The target is a flavodoxin-like domain-containing protein from Bacillota.

Target sequence: MKTLIVYFSWSNNTKNLVEEINKKLHYDVIRIEKEHPYSSDYNQCAYVEAKEEVEKHIHPQIKELKVDVNNYDRILLFFPIWWYTFPMPVGTFIEQIKNYQGQVALFENSYTNDVQYVKNSIEDFKSIAPSIKVENGLFNKTVEDHIKFITDKKY

Starting minibinder sequence: MSEEEKEKVFEFQLKVMRELVKALAELAGVDEDKLYEEFKKIVEKNKDDKEALLKESVKKAREFGKKHGVNVDEAIKDYQPLLDIVDSV

Here is the predicted structure of the unmutated complex.
Amino acid sequence: MKTLIVYFSWSNNTKNLVEEINKKLHYDVIRIEKEHPYSSDYNQCAYVEAKEEVEKHIHPQIKELKVDVNNYDRILLFFPIWWYTFPMPVGTFIEQIKNYQGQVALFENSYTNDVQYVKNSIEDFKSIAPSIKVENGLFNKTVEDHIKFITDKKY
Amino acid sequence: MSEEEKEKVFEFQLKVMRELVKALAELAGVDEDKLYEEFKKIVEKNKDDKEALLKESVKKAREFGKKHGVNVDEAIKDYQPLLDIVDSV
């Protein structure tokens, strides 16, 4: 079984989590990159740009993926929680892979520990790509927790 | 987490608190800077405890609403999702 890690990260937090996990797992990794990056200013990014995208259901353009996801049997998808759900560039990725025949597991991080975010994310995923088998991974766990979980699941 | 990353997280926590305070001060017609000095203590106390920061901030905002006879629901609705984006630092 061949596994791909896909993640979105505005700055470092999700990127660092994936990098630390993958030091042990050695999977292929790609980053979802918005074609026109968010502002580096917190208020502009969070309160203006990201909020508008979520409210208007805008899936922004992302850079061309560097792999064909169909070469993988499983995707481990990592993202922070932005405005109650996944960031909208992740929505664009999900649209682009809507006919993917493999399995997807969702891994979220957020400042708050609100389990409704996990429900929102998987429901929104299914709304975009109803034919993909998607399941919950981990929410707000440590690097060690992820390594153990992913190893135990034999992903 | 590096010391620089911790300082950036704290800076962002304060920015999110300032936005909450701005909304509350406008709603009740009170001095924003004076109100901020009261609320920022919650951030200083709870910067290393994410659940406590949210819980105590919302609690104080609701106490403020009762004291001033105003409904704070609209003012506080964005606080949690903005804090969540702090975690993207």

All structures and binding outcomes here are predictions from a modeled interface, not measurements.

What does V16L/L53F do to the starting binder, whose V16 rests against target Y42 while L53 grazes target Y111? Predicted affinity decreases, so the start remains the parent sequence, the design on which changes are made. The variant has no reliable modeled placement, leaving the cause unclear.

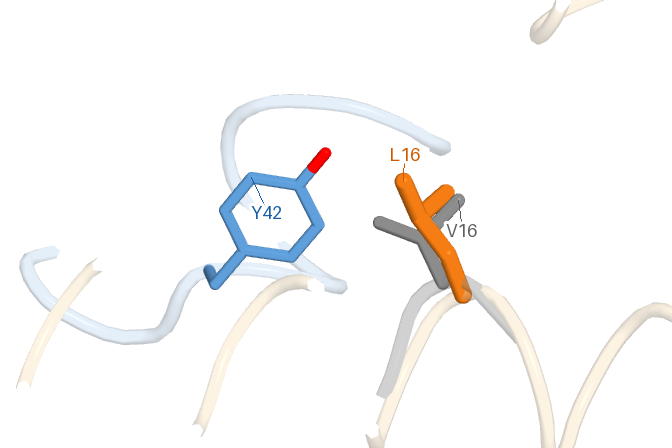
V16L is overlaid on the parent's pose near target Y42, with the old side chain gray, the new one orange and target residues blue. The close-ups each come from a single predicted structure, whose polar contacts are dashed; some don't hold up in repeat predictions, and the text doesn't count them.

Binder P81 lies against target W83 and Y84, while D87 hydrogen-bonds to target N13 and touches S110 and Y111. How does P81I/D87N fare? It is a poorer predicted binder and is dropped. Its position is too uncertain to explain why.

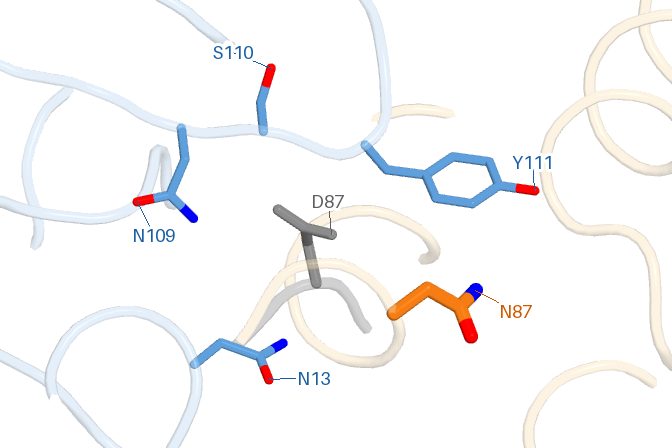
D87N is shown with target N13, N109, S110 and Y111.

What about K50L/K77I, where binder K50 contacts target Y111 and the K77 backbone hydrogen-bonds to target Y84? This variant is predicted to bind worse and is set aside, with no dependable structure to interpret.

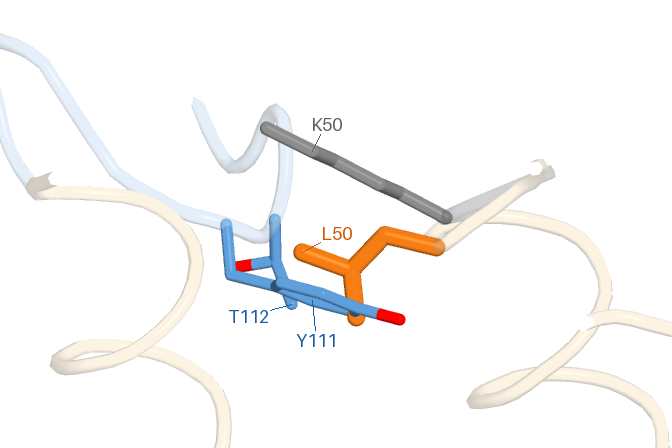
K50L is overlaid on the parent's pose beside target Y111 and T112.

Binder F12 contacts target W10 and Y42, and P81 meets target W83 and Y84. What follows from F12N/P81G? Predicted affinity increases greatly, and this becomes the parent sequence. N12 keeps only the Y42 contact, G81 just brushes its two rings, and binder K77 now leans on Y84. Removing bulk may let the binder seat better, though neither change can be credited alone.

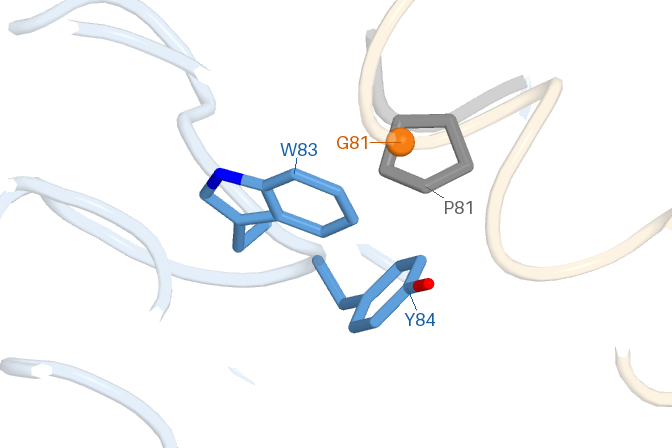
P81G is shown with target W83 and Y84.

How does N12M/D84S compare, given that binder N12 touches target Y42 and D84 hydrogen-bonds to target Y111, T112 and Y117? It is predicted to be highly damaging and is discarded. M12 still meets Y42, but S84 makes only glancing contacts, and binder Q80 loses its bonds to target T112 and D114. Losing this polar network is the likely cost.

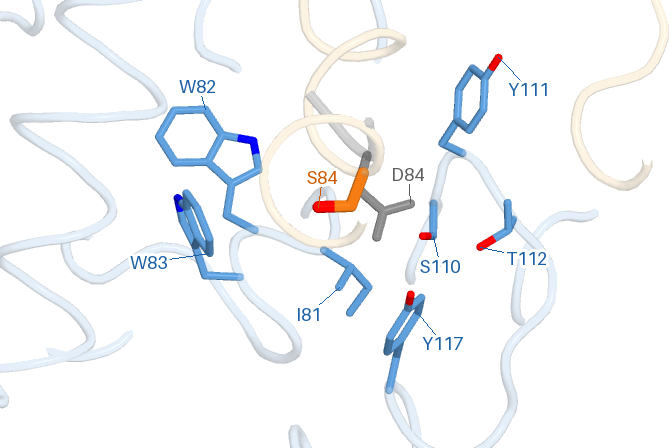
D84S is shown among target residues including Y111, T112 and Y117.

What happens when N12Y alone replaces the binder asparagine touching target Y42? Predicted affinity decreases, so N12 stays. The tyrosine also contacts Y42, but binder Q80 loses its bond to target T112. A large ring here may shift the binder unfavorably.

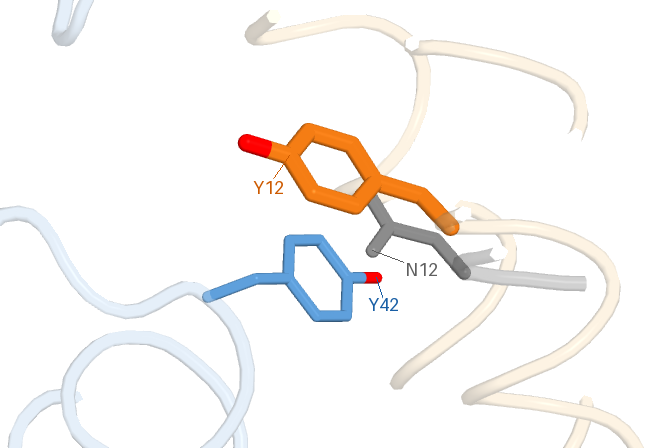
N12Y is shown beside target Y42.

Binder V16, in the first helix, also rests on target Y42. What does V16A do? It gives a better predicted binder and is carried forward. A16 still reaches Y42, binder V86 now joins it, and S88 gains a hydrogen bond to target W82. The smaller side chain probably lets the binder's far end settle closer.

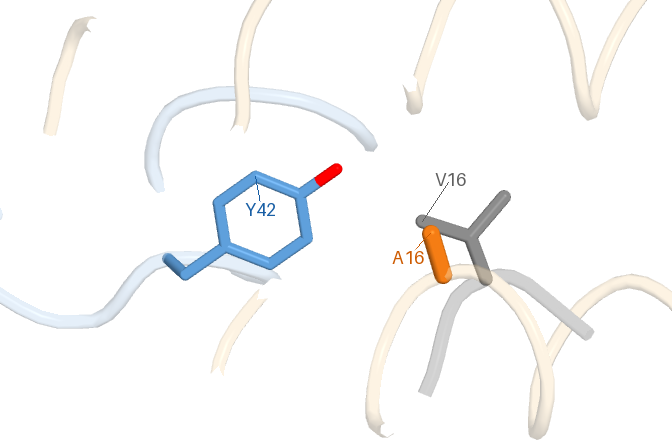
V16A is shown beside target Y42.

Binder E19 hydrogen-bonds to target N43 and touches Y47, while D78 hydrogen-bonds to Y47 and forms a salt bridge with target K51. How does E19H/D78L fare? The pair is predicted to be advantageous and enters the parent sequence. H19 keeps both contacts, and L78 lies against target K51 and W83. Nonpolar contact may outweigh the lost salt bridge, but the two changes are not tested separately.

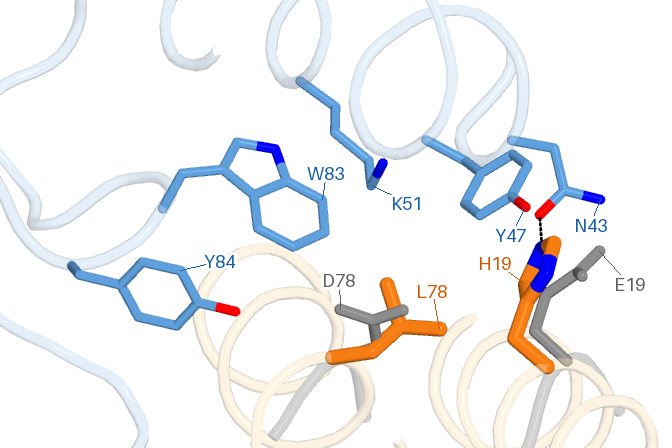
D78L and E19H are shown with target N43, Y47, K51, W83 and Y84.

What comes of K15R/G81I, when binder K15 contacts target Y42 and N43, and G81 skims target W83 and Y84? Predicted affinity decreases sharply, and the parent sequence stands. R15 keeps only Y42. The isoleucine presses on both rings, while binder K77, L78 and Q80 each lose a contact, suggesting that bulk displaces their helix.

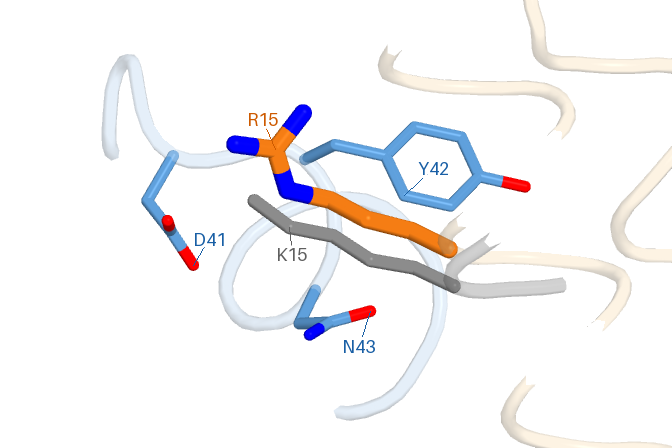
K15R is shown with target D41, Y42 and N43.

In the binder's tail, S88 hydrogen-bonds to target W82 and, through its backbone, to target S11. Does S88R matter? It is predicted to be tolerated, without a gain that would keep it. R88 only grazes target W10, S11 and W82, so the serine's bonds appear dispensable.

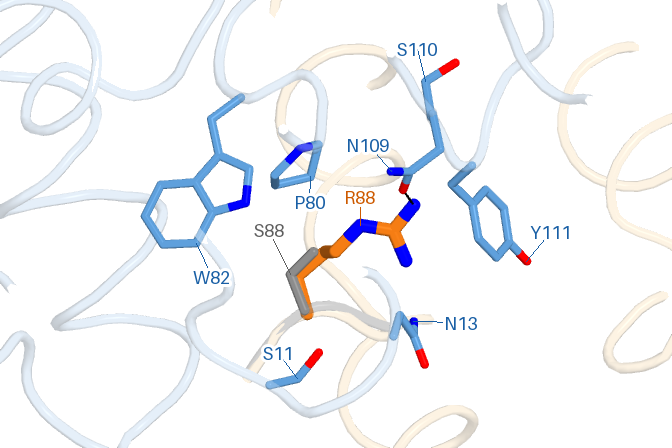
S88R is shown among target residues including S11 and W82.

Binder K15 touches target Y42 and N43, while H19 bonds to N43 and meets target Y47. What is the effect of K15S/H19R? Predicted affinity is about the same, and the parent sequence is retained. S15 still contacts Y42 and R19 reproduces the histidine's contacts, which may explain the tolerance.

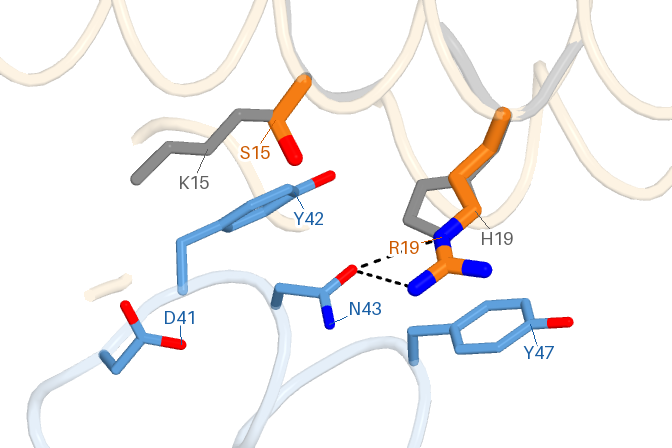
K15S and H19R are shown with target D41, Y42, N43 and Y47.

How does L82F/S88A perform, given that binder L82 sits against target A46, Y47 and W83, and S88 bonds to target S11 and W82? It is predicted to bind about equally well and is not adopted. F82 keeps the leucine's contacts and also lies against target Y42, while A88 retains a backbone bond to S11. This aromatic patch seems to accept either hydrophobic side chain at position 82.

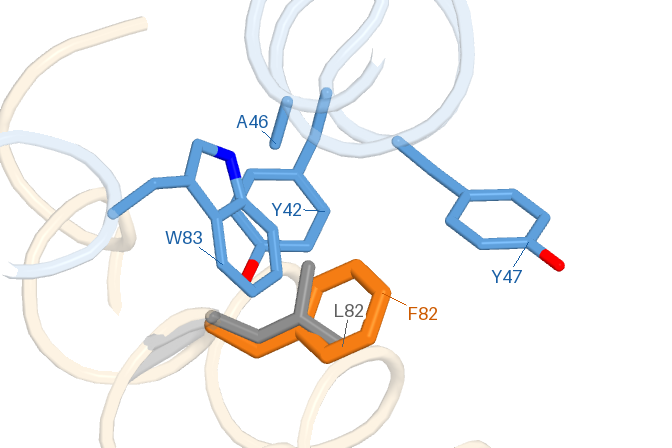
L82F is shown with target Y42, A46, Y47 and W83.

Binder N12 contacts target Y42, and D87 hydrogen-bonds to target S11 and N13. What does N12F/D87H bring? The variant is a much poorer predicted binder and is dropped. F12 adds target W10 and H87 adds target N109, S110 and Y111, yet binder L78, Q80 and L83 each lose a contact. Extra bulk may gain local contacts at the expense of the fourth helix's fit.

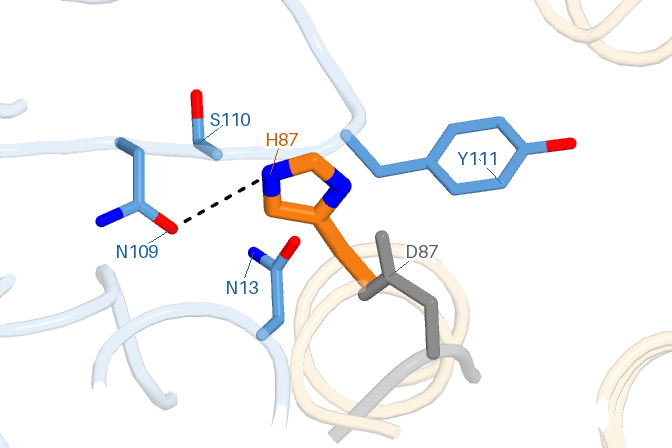
D87H is shown with target N13, N109, S110 and Y111.

What if H19R/S88E replaces the binder histidine meeting target N43 and Y47 and the serine bonded to target S11 and W82? Predicted affinity hardly moves, so the parent sequence stays. R19 keeps only Y47, E88 bonds to S11 and W82, and binder V89 loses contacts. These parts of the interface appear adaptable.

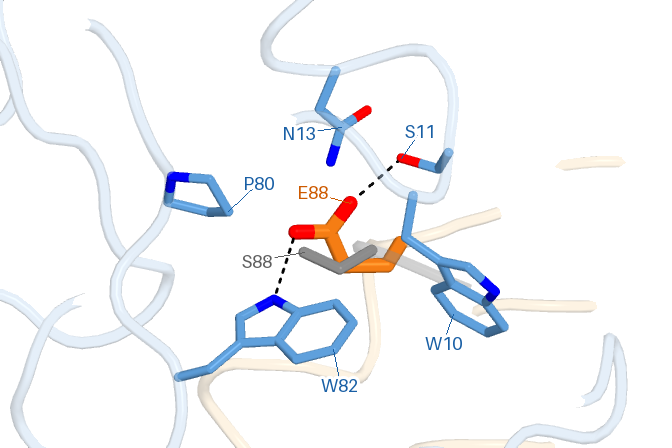
S88E is shown with target W10, S11, N13, P80 and W82.

Binder I85 nestles among target Y42, A46, W82 and W83, while H19 meets target N43 and Y47. How does H19K/I85L compare? The pair is predicted to be tolerated but is not carried forward. K19 loses the N43 bond, and L85 keeps all its neighbors except Y42. Leucine probably fills much the same hydrophobic space.

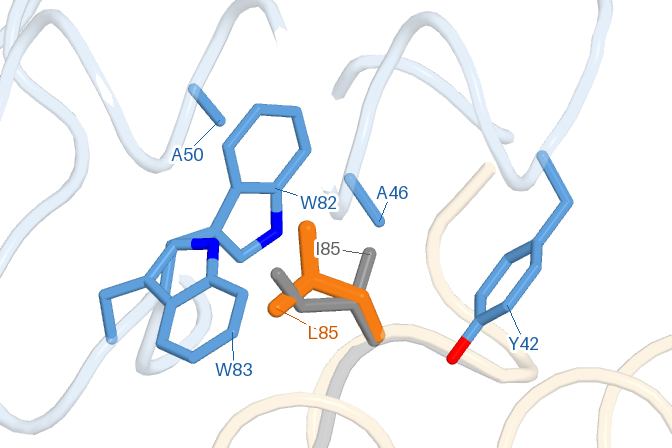
I85L is shown with target Y42, A46, A50, W82 and W83.

What results from D84F/S88I, where binder D84 bonds to target T112 and Y117, and S88 to target S11 and W82? This variant is predicted to bind far worse and is discarded. It cannot be placed reliably. Since position 88 accepts several other residues, replacing the aspartate with a nonpolar ring is the likelier cause.

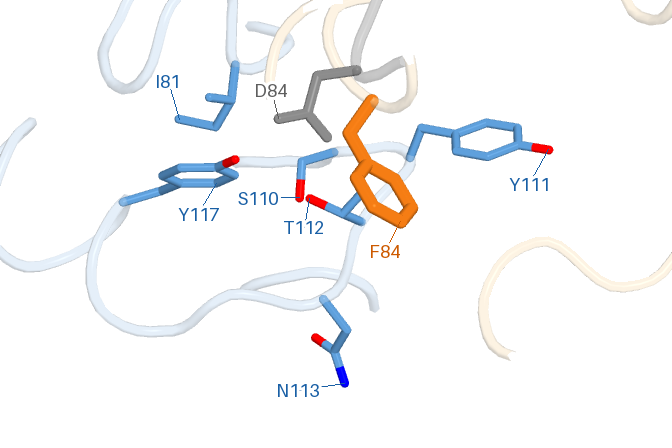
D84F is overlaid on the parent's pose near target Y111, T112 and Y117.

In the parent sequence, A16 lightly touches target Y42, as G81 does target W83 and Y84. What does A16R/G81S do? Predicted affinity decreases steeply, and neither change is kept. No trustworthy structure emerges, though crowding would fit the other variants at both positions.

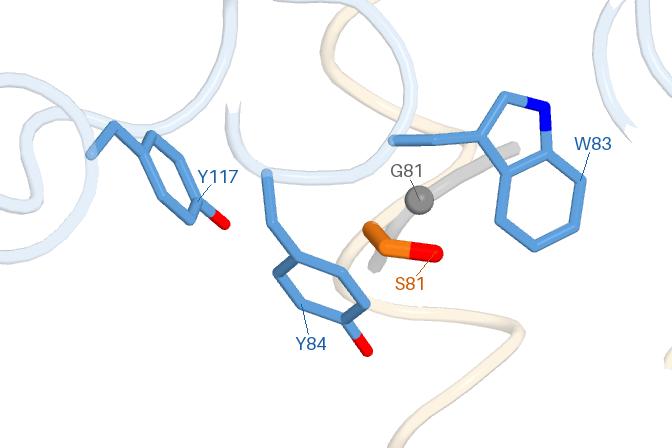
G81S is shown with target W83, Y84 and Y117.

How does L54T/G81L fare, with binder L54 resting on target T112 and G81 brushing target W83 and Y84? It is predicted to be damaging, leaving the parent sequence in place. T54 makes only faint contact. L81 reaches target W83, Y84 and Y117, but binder K77, L78 and Q80 lose the same contacts as in K15R/G81I, again suggesting a displaced helix.

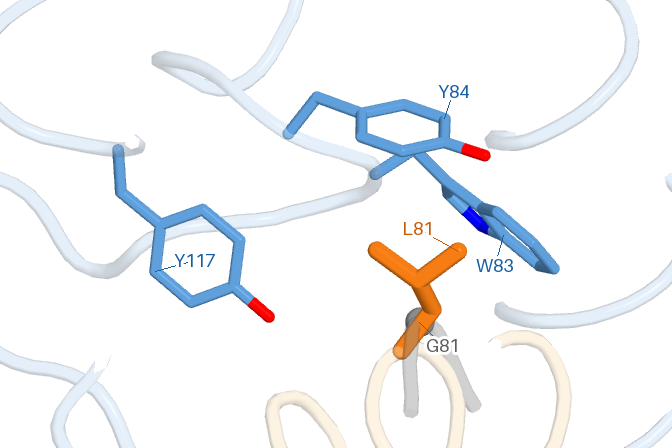
G81L is shown with target W83, Y84 and Y117.

The best design overall carries F12N/V16A/E19H/D78L/P81G. Its interface is modeled with confidence, and it is predicted to bind far better than the start.

Final sequence: MSEEEKEKVFENQLKAMRHLVKALAELAGVDEDKLYEEFKKIVEKNKDDKEALLKESVKKAREFGKKHGVNVDEAIKLYQGLLDIVDSV

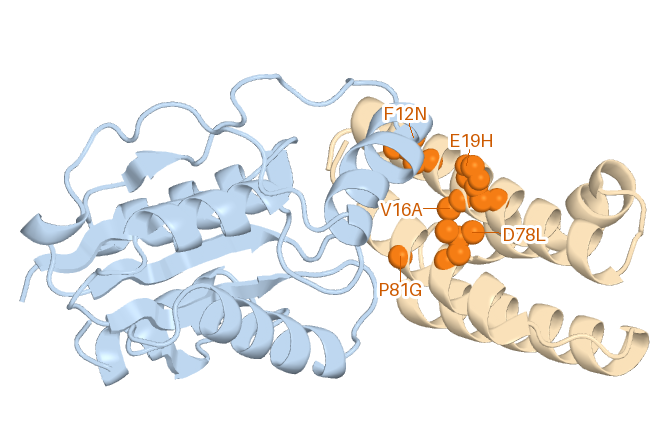
The final complex shows the target in pale blue and the binder in pale orange, with side chains that differ from the start as orange spheres.

The predictions favor a binder whose fourth helix brings hydrophobic side chains to the target's aromatic patch around Y42, Y47, W82 and W83: leucine at 78, leucine or phenylalanine at 82, and isoleucine or leucine at 85. Alongside them, binder Q80 and D84 supply hydrogen bonds to target T112 and Y117, and D87 bonds to target N13. Compact residues are favored next to the target's rings, with asparagine at binder position 12, alanine at 16 and glycine at 81. Binder positions 19 and 88 are permissive.

The predictions argue against replacing D84 or enlarging positions 12, 16 and 81, although much of that evidence comes from paired changes. A larger side chain can touch more of this target and still accompany lower predicted affinity.